The target is an Rrf2 family transcriptional regulator from bacteria; the sequence shown may be one domain of it.

Target sequence: MFSQTFEYALRAVVFLAERPNSRWTANQIAEAVQVPAGYLAKVMQILAKKEIVKSQRGLNGGFSLARNPDELTVYEVLTIVDPLPRIRQCPLNIESHKVNLCALHRKLDTSMEMVEQSLRDTKISELFAGEPIFPQA

Starting nanobody, with both chains numbered sequentially as shown rather than by an antibody scheme: EVQLVESGGGLVQAGGSLRLSCVASGIISSDSILAWYRQPPGNERDWVATIYRERTVYADSVKGRFTVSRDNAKNTLYLQMNSLEPEDTATYYCWDRGNNIWGQGTLVTVSS

Structure prediction before any mutation:
């Protein structure tokens, strides 16, 4: 299943995407998206390191989205913070499985690929273009 | 500072149409996330529609009857309301989500 880290990262990205003219501290974002402040601070560091968000120090400092929400996908956020497990090699010690996955592990891997494709098809802007997810302050 | 002013509300018979306008004192761009809300008498504000770039999204209760649009040159957001029903009676507000700025509202009354 999707991790808590991924869900929290996605909440933060959507929050920032719908507020493009402002910068927000990790504590402000955490309060608005209902994430423990310490956890969100760690998430924001990951997102900043991977250039999904940008940070600025000082009086008017804080985080903002660094990517275009019509181009940034949910898949990109997932792969940066907590990629889904994929089966690249059969874990069984069987000689004929060295080249190709068996039917069991191929089915498991194909199922994960379908999930990934759905997320590749979802832009961040799709998540805020309807009814607001987060109430206004 | 941006201010939003709605207009175009009034009394209309069921089945009728109205077009609401929301004029901004500042610049509206395609990157603005703009919405219409409505507050029926005695109730909380309900979301009606959002426009962001080429995307428009509507509440189920108004889909097919209401159309949101904008004219960036005039700094104006519009709501075309067709096939009005008494349940559409409310004060209608425009909202600039990114700046968290609301208009003062315009009253729409739909008589049966």
């Amino acid at each position: 299943m999707f991790s808590q880290t991924f869900e929290y990262a996605l909440r933060a990205v959507v929050f920032l995407a719908e507020r493009p003219n402002s910068r927000w501290t990790a504590n402000q974002i955490a309060e608005a998206v209902q994430v423990p402040a310490g956890y969100l601070a760690k998430v924001m560091q990951i997102l900043a390191k991977k250039e999904i968000v940008k940070s600025q120090r000082g009086l008017n400092g804080g985080f903002s989205l660094a990517r275009n929400p019509d181009e940034l996908t949910v898949y990109e956020v997932l792969t940066i913070v907590d990629p889904l497990p994929r089966i690249r090699q059969c874990p069984l010690n069987i000689e004929s499985h060295k080249v190709n996955l068996c039917a069991l592990h191929r089915k498991l891997d194909t199922s994960m690929e379908m999930v990934e494709q759905s997320l590749r098809d979802t832009k961040i802007s799709e998540l805020f273009a309807g009814e607001p997810i987060f109430p206004q302050a | 500072e941006v201010q939003l002013v709605e207009s175009g509300g009034g009394l209309v018979q069921a089945g009728g149409s109205l077009r609401l306008s929301c004029v901004a004192s500042g610049i509206i761009s395609s990157d603005s996330i703009l919405a219409w809300y409505r507050q029926p008498p005695g109730n909380e504000r309900d979301w009606v529609a959002t426009i962001y770039r080429e995307r428009t999204v509507y509440a189920d209760s108004v889909k097919g009857r209401f159309t949101v649009s904008r004219d960036n040159a005039k700094n104006t957001l519009y709501l075309q309301m067709n096939s009005l029903e008494p349940e559409d009676t409310a004060t209608y507000y425009c909202w600039d989500r990114g700046n968290n700025i609301w208009g003062q509202g315009t009253l729409v009354t739909v008589s049966s």

Every structure and every binding outcome below was estimated by computer from predicted interfaces, and nothing has been measured in the laboratory.

The first variant changed Val57 to Thr in the binder's CDR2. Val57 packed on the target's Ala129 and Gly130, in a loop near the target's C-terminus. Val57 to Thr: no real change in predicted binding, so the starting design stayed the current lead. Thr57 still packed on Ala129 and gained a hydrogen bond to that residue's backbone, but no longer packed on Gly130. The polar gain probably offset the lost packing.

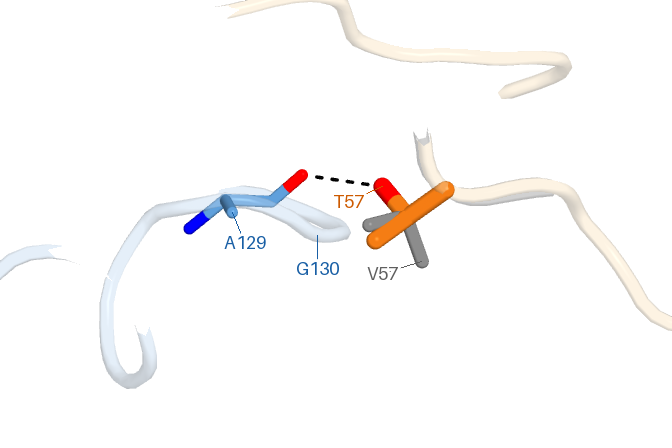
Close-up of Val57 to Thr, with the old side chain in gray, the new one in orange and the target's Ala129 and Gly130 in blue. Here and below, any dashes link polar atoms that lie close in one sampled model; a bond that most other predictions lack is treated as absent in the text.

The next variant carried four replacements: Ser29 to Tyr, Ser32 to Ala and Ile33 to Val in CDR1, plus Val57 to Thr again. Ser29 and Ser32 had no steady contact with the target, Ile33 packed on the target's Glu18 and Phe128, and Val57 sat as before. What this set produced, where the target was concerned, was tighter predicted binding, and it became the current lead. Tyr29 packed on the target's Asn21, and the binder's unchanged Asp31 now packed on Pro20 and hydrogen-bonded to Asn21. Val33 kept its predecessor's contacts, Ala32 made none, and Thr57 touched Ala129 as it had alone. The new CDR1 contacts may explain the gain, but the replacements cannot be credited separately.

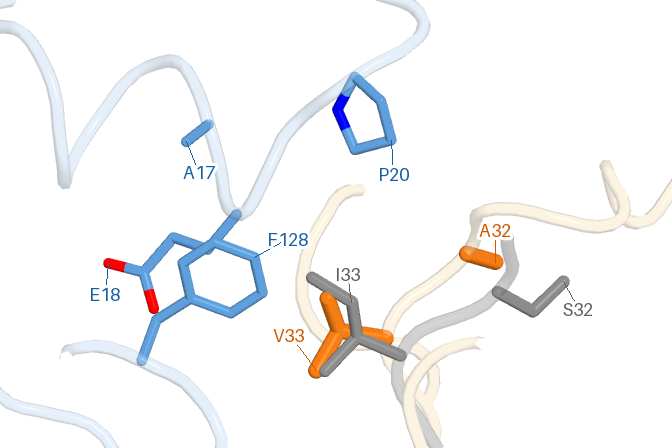
Close-up of Ile33 to Val and Ser32 to Ala, with the target's Ala17, Glu18, Pro20 and Phe128.

Thr57 to Ile came next, replacing the CDR2 side chain that packed on the target's Ala129 and hydrogen-bonded to its backbone. Next to the current lead, this variant was predicted to bind the target better, and it took over as lead. Ile57 packed on both Ala129 and Gly130. Elsewhere, the binder's Tyr37 gained packing and a hydrogen bond at Glu131, and Trp47 gained a hydrogen bond to the backbone of Gly130. In exchange, Thr50 lost its packing on Ala129, Arg53 a hydrogen bond to Asn68, and Arg55 its salt bridge with Asp70. Ile is larger and greasier than Thr, which may suit this small, uncharged patch, although Val, with similar packing, had only matched Thr in the starting design.

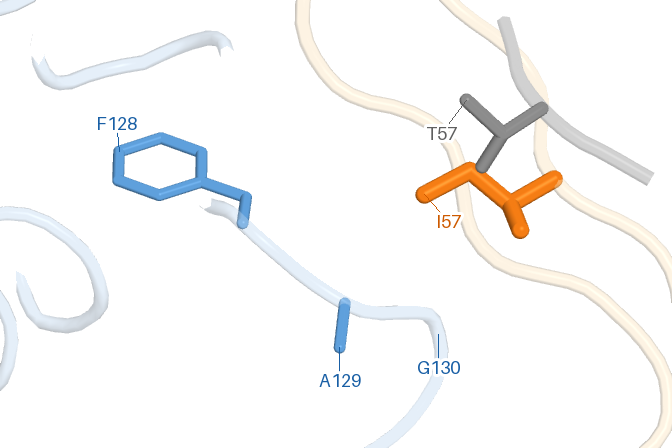
Close-up of Thr57 to Ile, with the target's Phe128, Ala129 and Gly130.

Arg53 to His altered a CDR2 residue that formed a salt bridge with Asp70, in a loop of the target. Binding with Arg53 to His was predicted to worsen, and by a large margin; the lead stayed as it was. The model could not settle on a reliable placement, so there were no new contacts to read. His is shorter than Arg and mostly uncharged at neutral pH, so it probably could not replace the salt bridge.

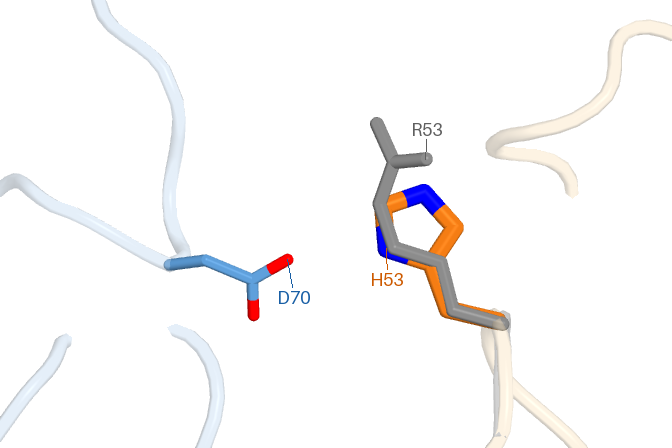
Close-up of Arg53 to His, with the target's Asp70.

Another variant combined Tyr29 to Glu, Tyr52 to Ser, Arg55 to Ser and Asn100 to Tyr. In the lead, Tyr29 packed on the target's Asn21; Tyr52 hydrogen-bonded to Asp70 and packed on Asp70, Ser125 and Phe128; Arg55 hydrogen-bonded to the backbone of Ser125; and Asn100, in CDR3, made only slight contact with Gln136. From what the model said, the combination likely diminished binding severely, and it was not carried forward. No dependable pose emerged. Swapping two aromatic rings and an Arg for smaller or acidic side chains plausibly stripped away useful contacts, but the share owed to each replacement is unknown.

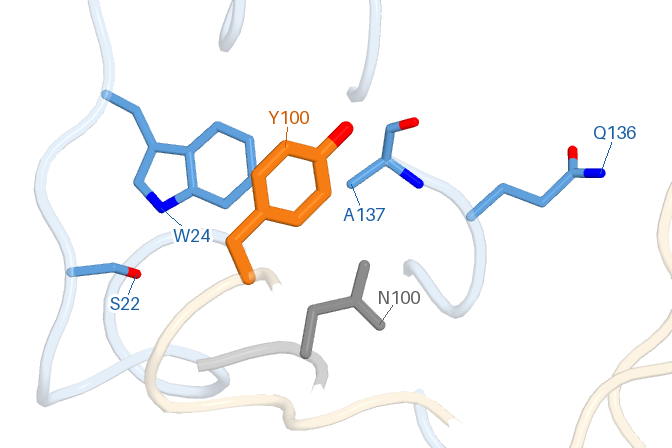
Close-up of Asn100 to Tyr, with the target's Ser22, Trp24, Gln136 and Ala137.

Asp31 to Thr replaced the CDR1 residue that packed on the target's Pro20 and hydrogen-bonded to Asn21. The takeaway for Asp31 to Thr: predicted binding deteriorated sharply, and the lead was kept. The binding mode was too uncertain to interpret. Thr can still form hydrogen bonds, so the loss may reflect its missing negative charge or different shape; the contacts do not say which.

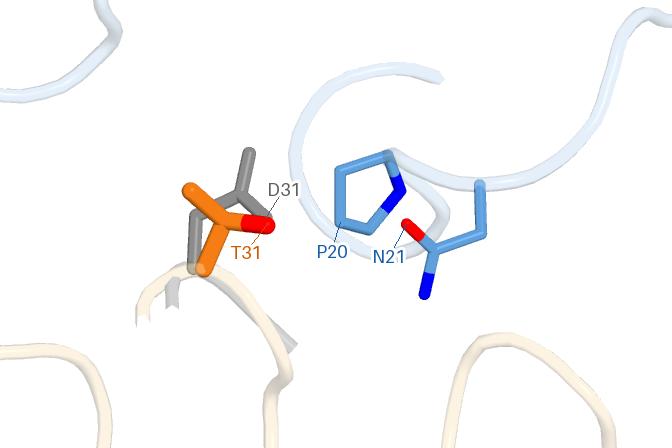
Close-up of Asp31 to Thr, with the target's Pro20 and Asn21.

Gly98 to Lys put a long, charged side chain into CDR3, where Gly98 used its own backbone to hydrogen-bond to the target's Ser22, in a strand. Gly98 to Lys: a far worse binder by prediction, so the lead did not change. The model offered no interface firm enough to describe. Lys has a backbone too, so the likelier trouble is the added side chain, for which there may be no room.

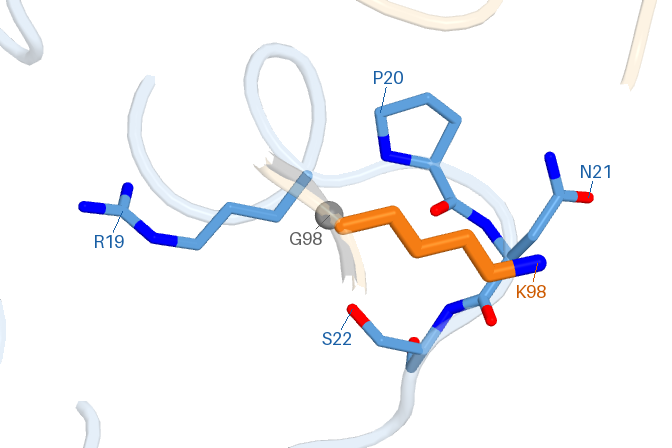
Close-up of Gly98 to Lys, the variant laid onto the earlier design's pose, with the target's Arg19, Pro20, Asn21 and Ser22.

Arg55 to Tyr replaced a CDR2 side chain that hydrogen-bonded to the backbone of the target's Ser125, at the end of a helix. What Arg55 to Tyr produced, where the target was concerned, was much weaker predicted binding, and the lead held its place. Again the pose could not be trusted. Tyr can hydrogen-bond, but it is a rigid, uncharged ring rather than a flexible, positively charged chain, and probably could not fill the same role.

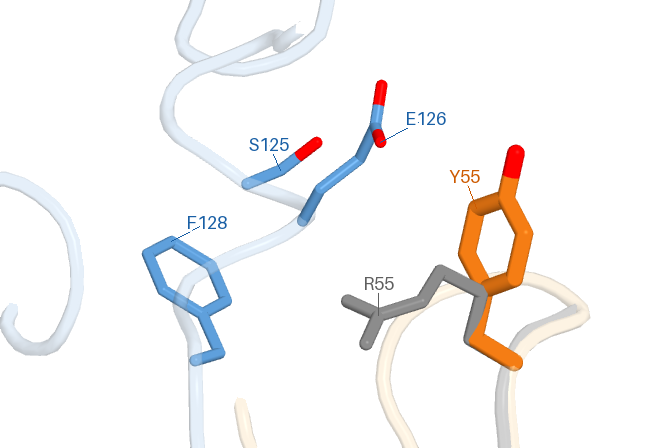
Close-up of Arg55 to Tyr, the variant laid onto the earlier design's pose, with the target's Ser125, Glu126 and Phe128.

Tyr52 to Asn changed the centre of CDR2, where Tyr52 hydrogen-bonded to the target's Asp70 and packed on Asp70, Ser125 and Phe128. Next to the current lead, the Tyr52 to Asn variant was predicted to bind the target far worse, and it was dropped. It had no well-defined pose. Asn is polar enough to hydrogen-bond but has no aromatic ring, so the packing was probably what it could not supply.

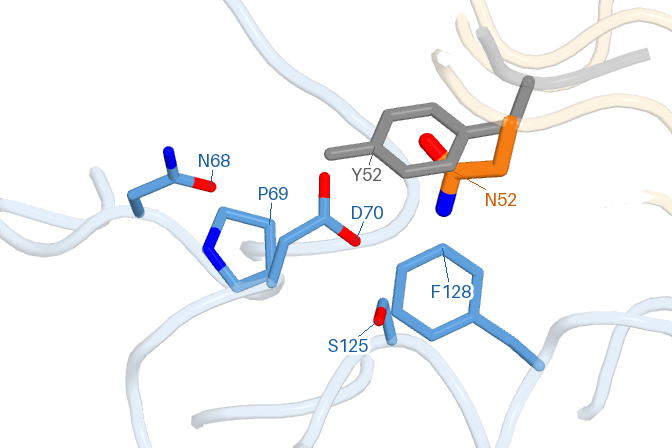
Close-up of Tyr52 to Asn, with the target's Asn68, Pro69, Asp70, Ser125 and Phe128.

Gly98 to Tyr returned to the CDR3 glycine whose backbone hydrogen-bonded to the target's Ser22. Binding with Gly98 to Tyr was predicted to worsen greatly, leaving the lead in place. The predicted arrangement was too unsure to yield contacts. Tyr is aromatic and uncharged, unlike Lys, yet both fared badly here, which points to bulk rather than charge as the likely problem.

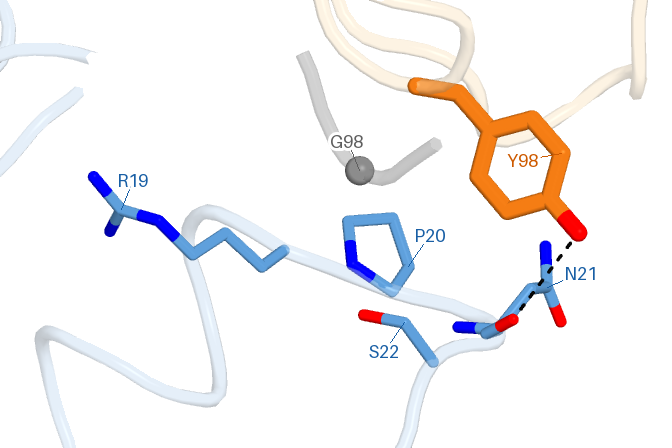
Close-up of Gly98 to Tyr, with the target's Arg19, Pro20, Asn21 and Ser22.

Arg97 to Phe removed a busy CDR3 side chain. Arg97 formed a salt bridge with the target's Glu18, hydrogen-bonded to the backbone of Ala129 and Gly130, and packed on Glu131 and Pro132. From what the model said, Arg97 to Phe likely diminished binding by a wide margin, and the lead was retained. No credible pose was found. Phe could in principle pack against a proline, but it can supply neither the positive charge nor the side-chain hydrogen bonds.

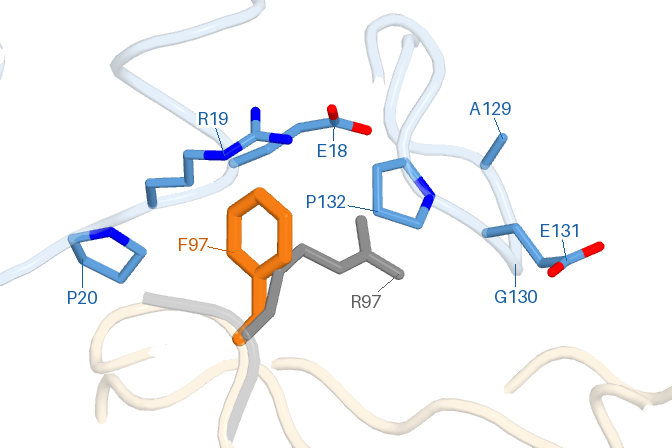
Close-up of Arg97 to Phe, the variant laid onto the earlier design's pose, with the target's Glu18, Arg19, Pro20, Ala129, Gly130, Glu131 and Pro132.

Tyr29 to His altered the CDR1 tyrosine that packed on the target's Asn21. The takeaway for Tyr29 to His: predicted binding deteriorated markedly, and the lead stood. The model was not confident where the variant sat. His has a smaller ring and may cover Asn21 less well, but the loss of one packing contact hardly accounts for so large a drop.

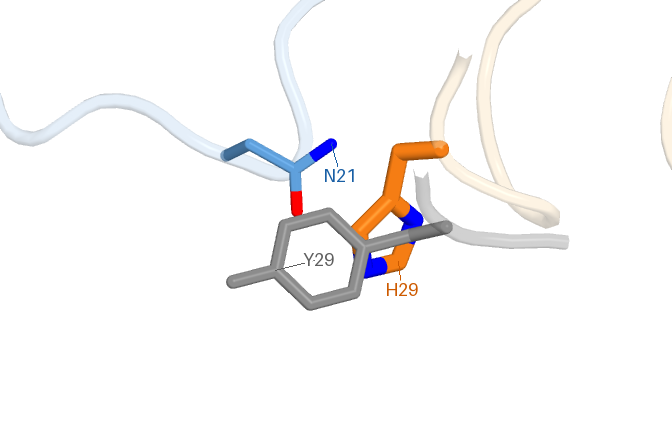
Close-up of Tyr29 to His, with the target's Asn21.

Asn99 to Ile changed a CDR3 residue that only grazed the target's Asn21. Asn99 to Ile: a better binder by prediction, and the new current lead. Ile99 packed on Asn21, where the old side chain had made little contact. Its larger, greasy side chain probably buried more surface there.

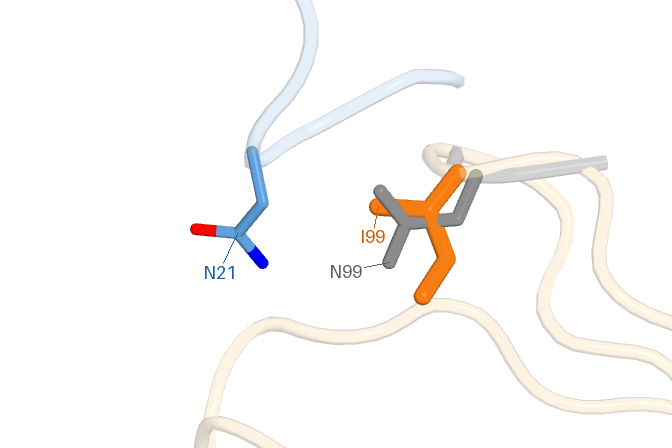
Close-up of Asn99 to Ile, with the target's Asn21.

Val33 to Ile lengthened a CDR1 side chain that, in this lead, packed on the target's Pro20. What Val33 to Ile produced, where the target was concerned, was essentially unaltered predicted binding, so the lead was not replaced. Ile33 packed on Glu18 and Phe128 as well as Pro20. The wider contact brought no predicted gain, and the contacts do not explain why.

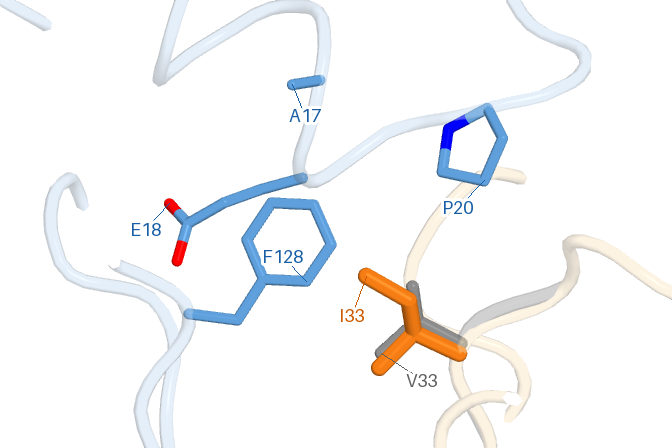
Close-up of Val33 to Ile, with the target's Ala17, Glu18, Pro20 and Phe128.

Tyr52 to Leu tried a greasy, non-aromatic side chain in place of the CDR2 tyrosine that hydrogen-bonded to the target's Asp70 and packed on Asp70, Ser125 and Phe128. Next to the current lead, the Tyr52 to Leu variant was predicted to bind the target far worse, and the lead remained. Leu52 packed on Phe128 alone. The binder's Glu54 now packed on Asp70, with its negative charge close to those of Asp70 and Glu71, while Tyr37 lost its contacts with Glu131 and Trp47 its hydrogen bond to the backbone of Gly130. Leu cannot hydrogen-bond to Asp70, and the crowding of like charges probably added to the cost.

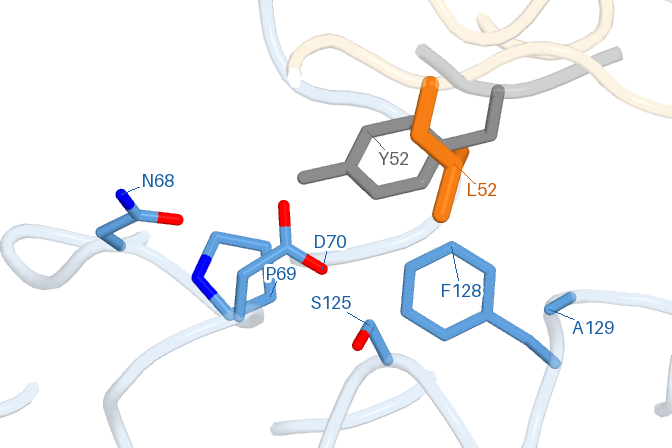
Close-up of Tyr52 to Leu, with the target's Asn68, Pro69, Asp70, Ser125, Phe128 and Ala129.

A further variant combined Val33 to Ile, Arg53 to Met, Ile57 to Thr and Gly98 to Tyr. In the lead, Val33 packed on the target's Pro20, Arg53 formed a salt bridge with Asp70, Ile57 packed on Ala129 and Gly130, and the backbone of Gly98 hydrogen-bonded to Ser22. Binding with this combination was predicted to worsen drastically, and none of it was kept. No pose was reliable enough to compare. Gly98 to Tyr had been far worse by itself in an earlier lead and may account for much of the loss, but the uncharged Met53 could also have contributed.

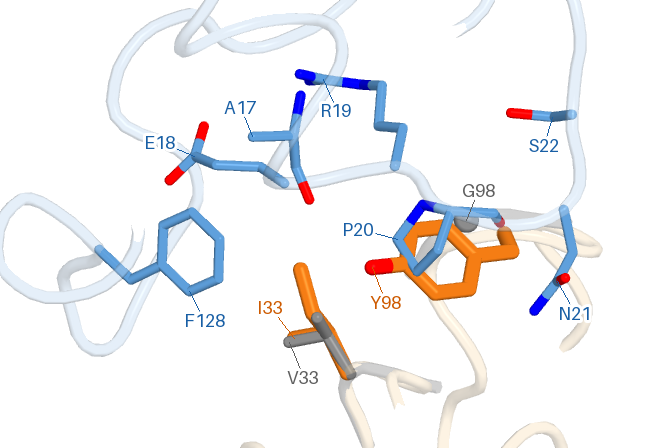
Close-up of Gly98 to Tyr and Val33 to Ile, the variant laid onto the earlier design's pose, with the target's Ala17, Glu18, Arg19, Pro20, Asn21, Ser22 and Phe128.

Arg53 to Gln kept a fairly long, polar side chain in CDR2 but removed the charge that Arg53 used in its salt bridge with the target's Asp70. From what the model said, Arg53 to Gln likely diminished binding heavily, and the lead was unchanged. The variant's placement was left unresolved. Together with the result for His, this suggests that a full positive charge matters opposite Asp70.

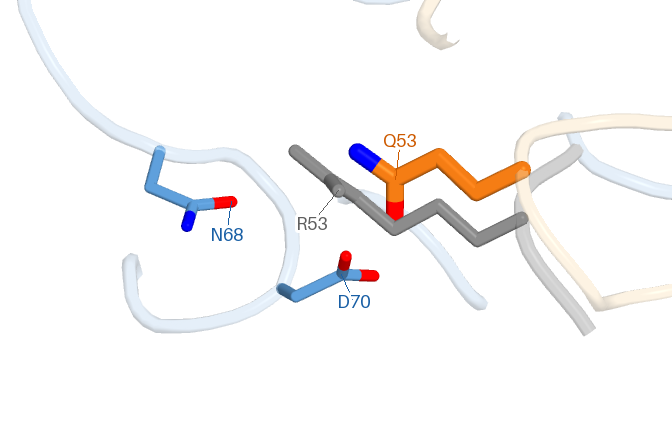
Close-up of Arg53 to Gln, with the target's Asn68 and Asp70.

Tyr52 to Trp kept an aromatic side chain at the CDR2 position that hydrogen-bonded to the target's Asp70 and packed on Asp70, Ser125 and Phe128. The takeaway for Tyr52 to Trp: predicted binding deteriorated badly, and the lead was not displaced. There was no convincing pose to examine. Trp is bulkier than Tyr and lacks its hydroxyl group, so an aromatic ring alone was probably not enough.

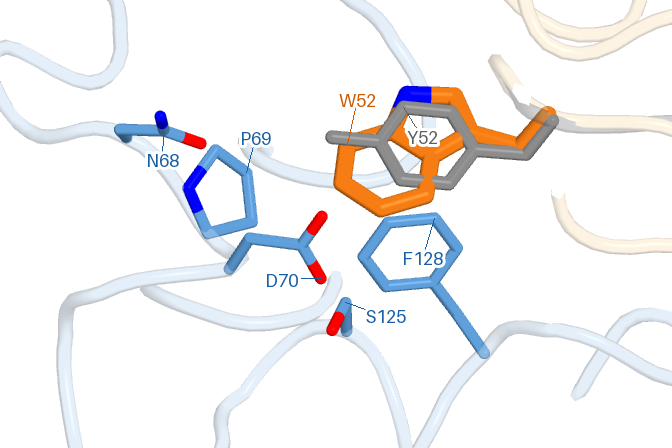
Close-up of Tyr52 to Trp, with the target's Asn68, Pro69, Asp70, Ser125 and Phe128.

The best design overall was therefore the lead set by Asn99 to Ile. It differed from the start by Tyr29, Ala32, Val33, Ile57 and Ile99, and was predicted to bind far better than the starting nanobody.

Final sequence: EVQLVESGGGLVQAGGSLRLSCVASGIIYSDAVLAWYRQPPGNERDWVATIYRERTIYADSVKGRFTVSRDNAKNTLYLQMNSLEPEDTATYYCWDRGINIWGQGTLVTVSS

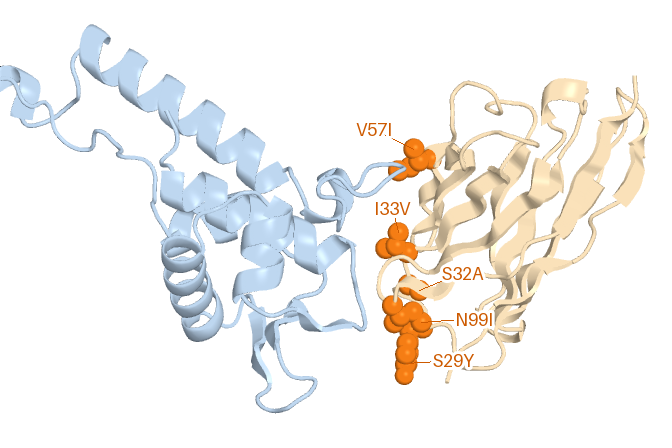
The whole final complex, with the target in pale blue, the binder in pale orange and the side chains that differ from the start as orange spheres.

For this target, the predictions favored a binder that meets its acidic residues with positive charge and its loops with well-sized packing. Arg53 opposite Asp70 appeared to need its charge, since His and Gln both fell far behind. Arg97, which reached Glu18 and the 129–132 loop, did not tolerate Phe, and Arg55, near Asp70 and Ser125, did not tolerate Tyr. Position 52 favored Tyr specifically, with both its ring and its hydroxyl: Asn, Leu and Trp each failed there.

Around Asn21, the predictions favored Ile at 99, Tyr over His at 29, and Asp over Thr at 31. Position 98 was best left as Gly, because both large side chains tried there were far worse. Position 57 favored a greasy side chain against Ala129 and Gly130, with Ile ahead of Thr, while position 33 accepted Val or Ile equally. Tyr37, Trp47, Thr50 and Trp95 also touched the 129–132 loop in the final model, but they were never varied, so their importance is untested.

The things to avoid, on these predictions, are uncharged substitutes for Arg53 or Arg97, bulk at Gly98, and negative charge brought close to Asp70 and Glu71. What Ser32 to Ala contributed remains open, because it was only tried alongside other replacements.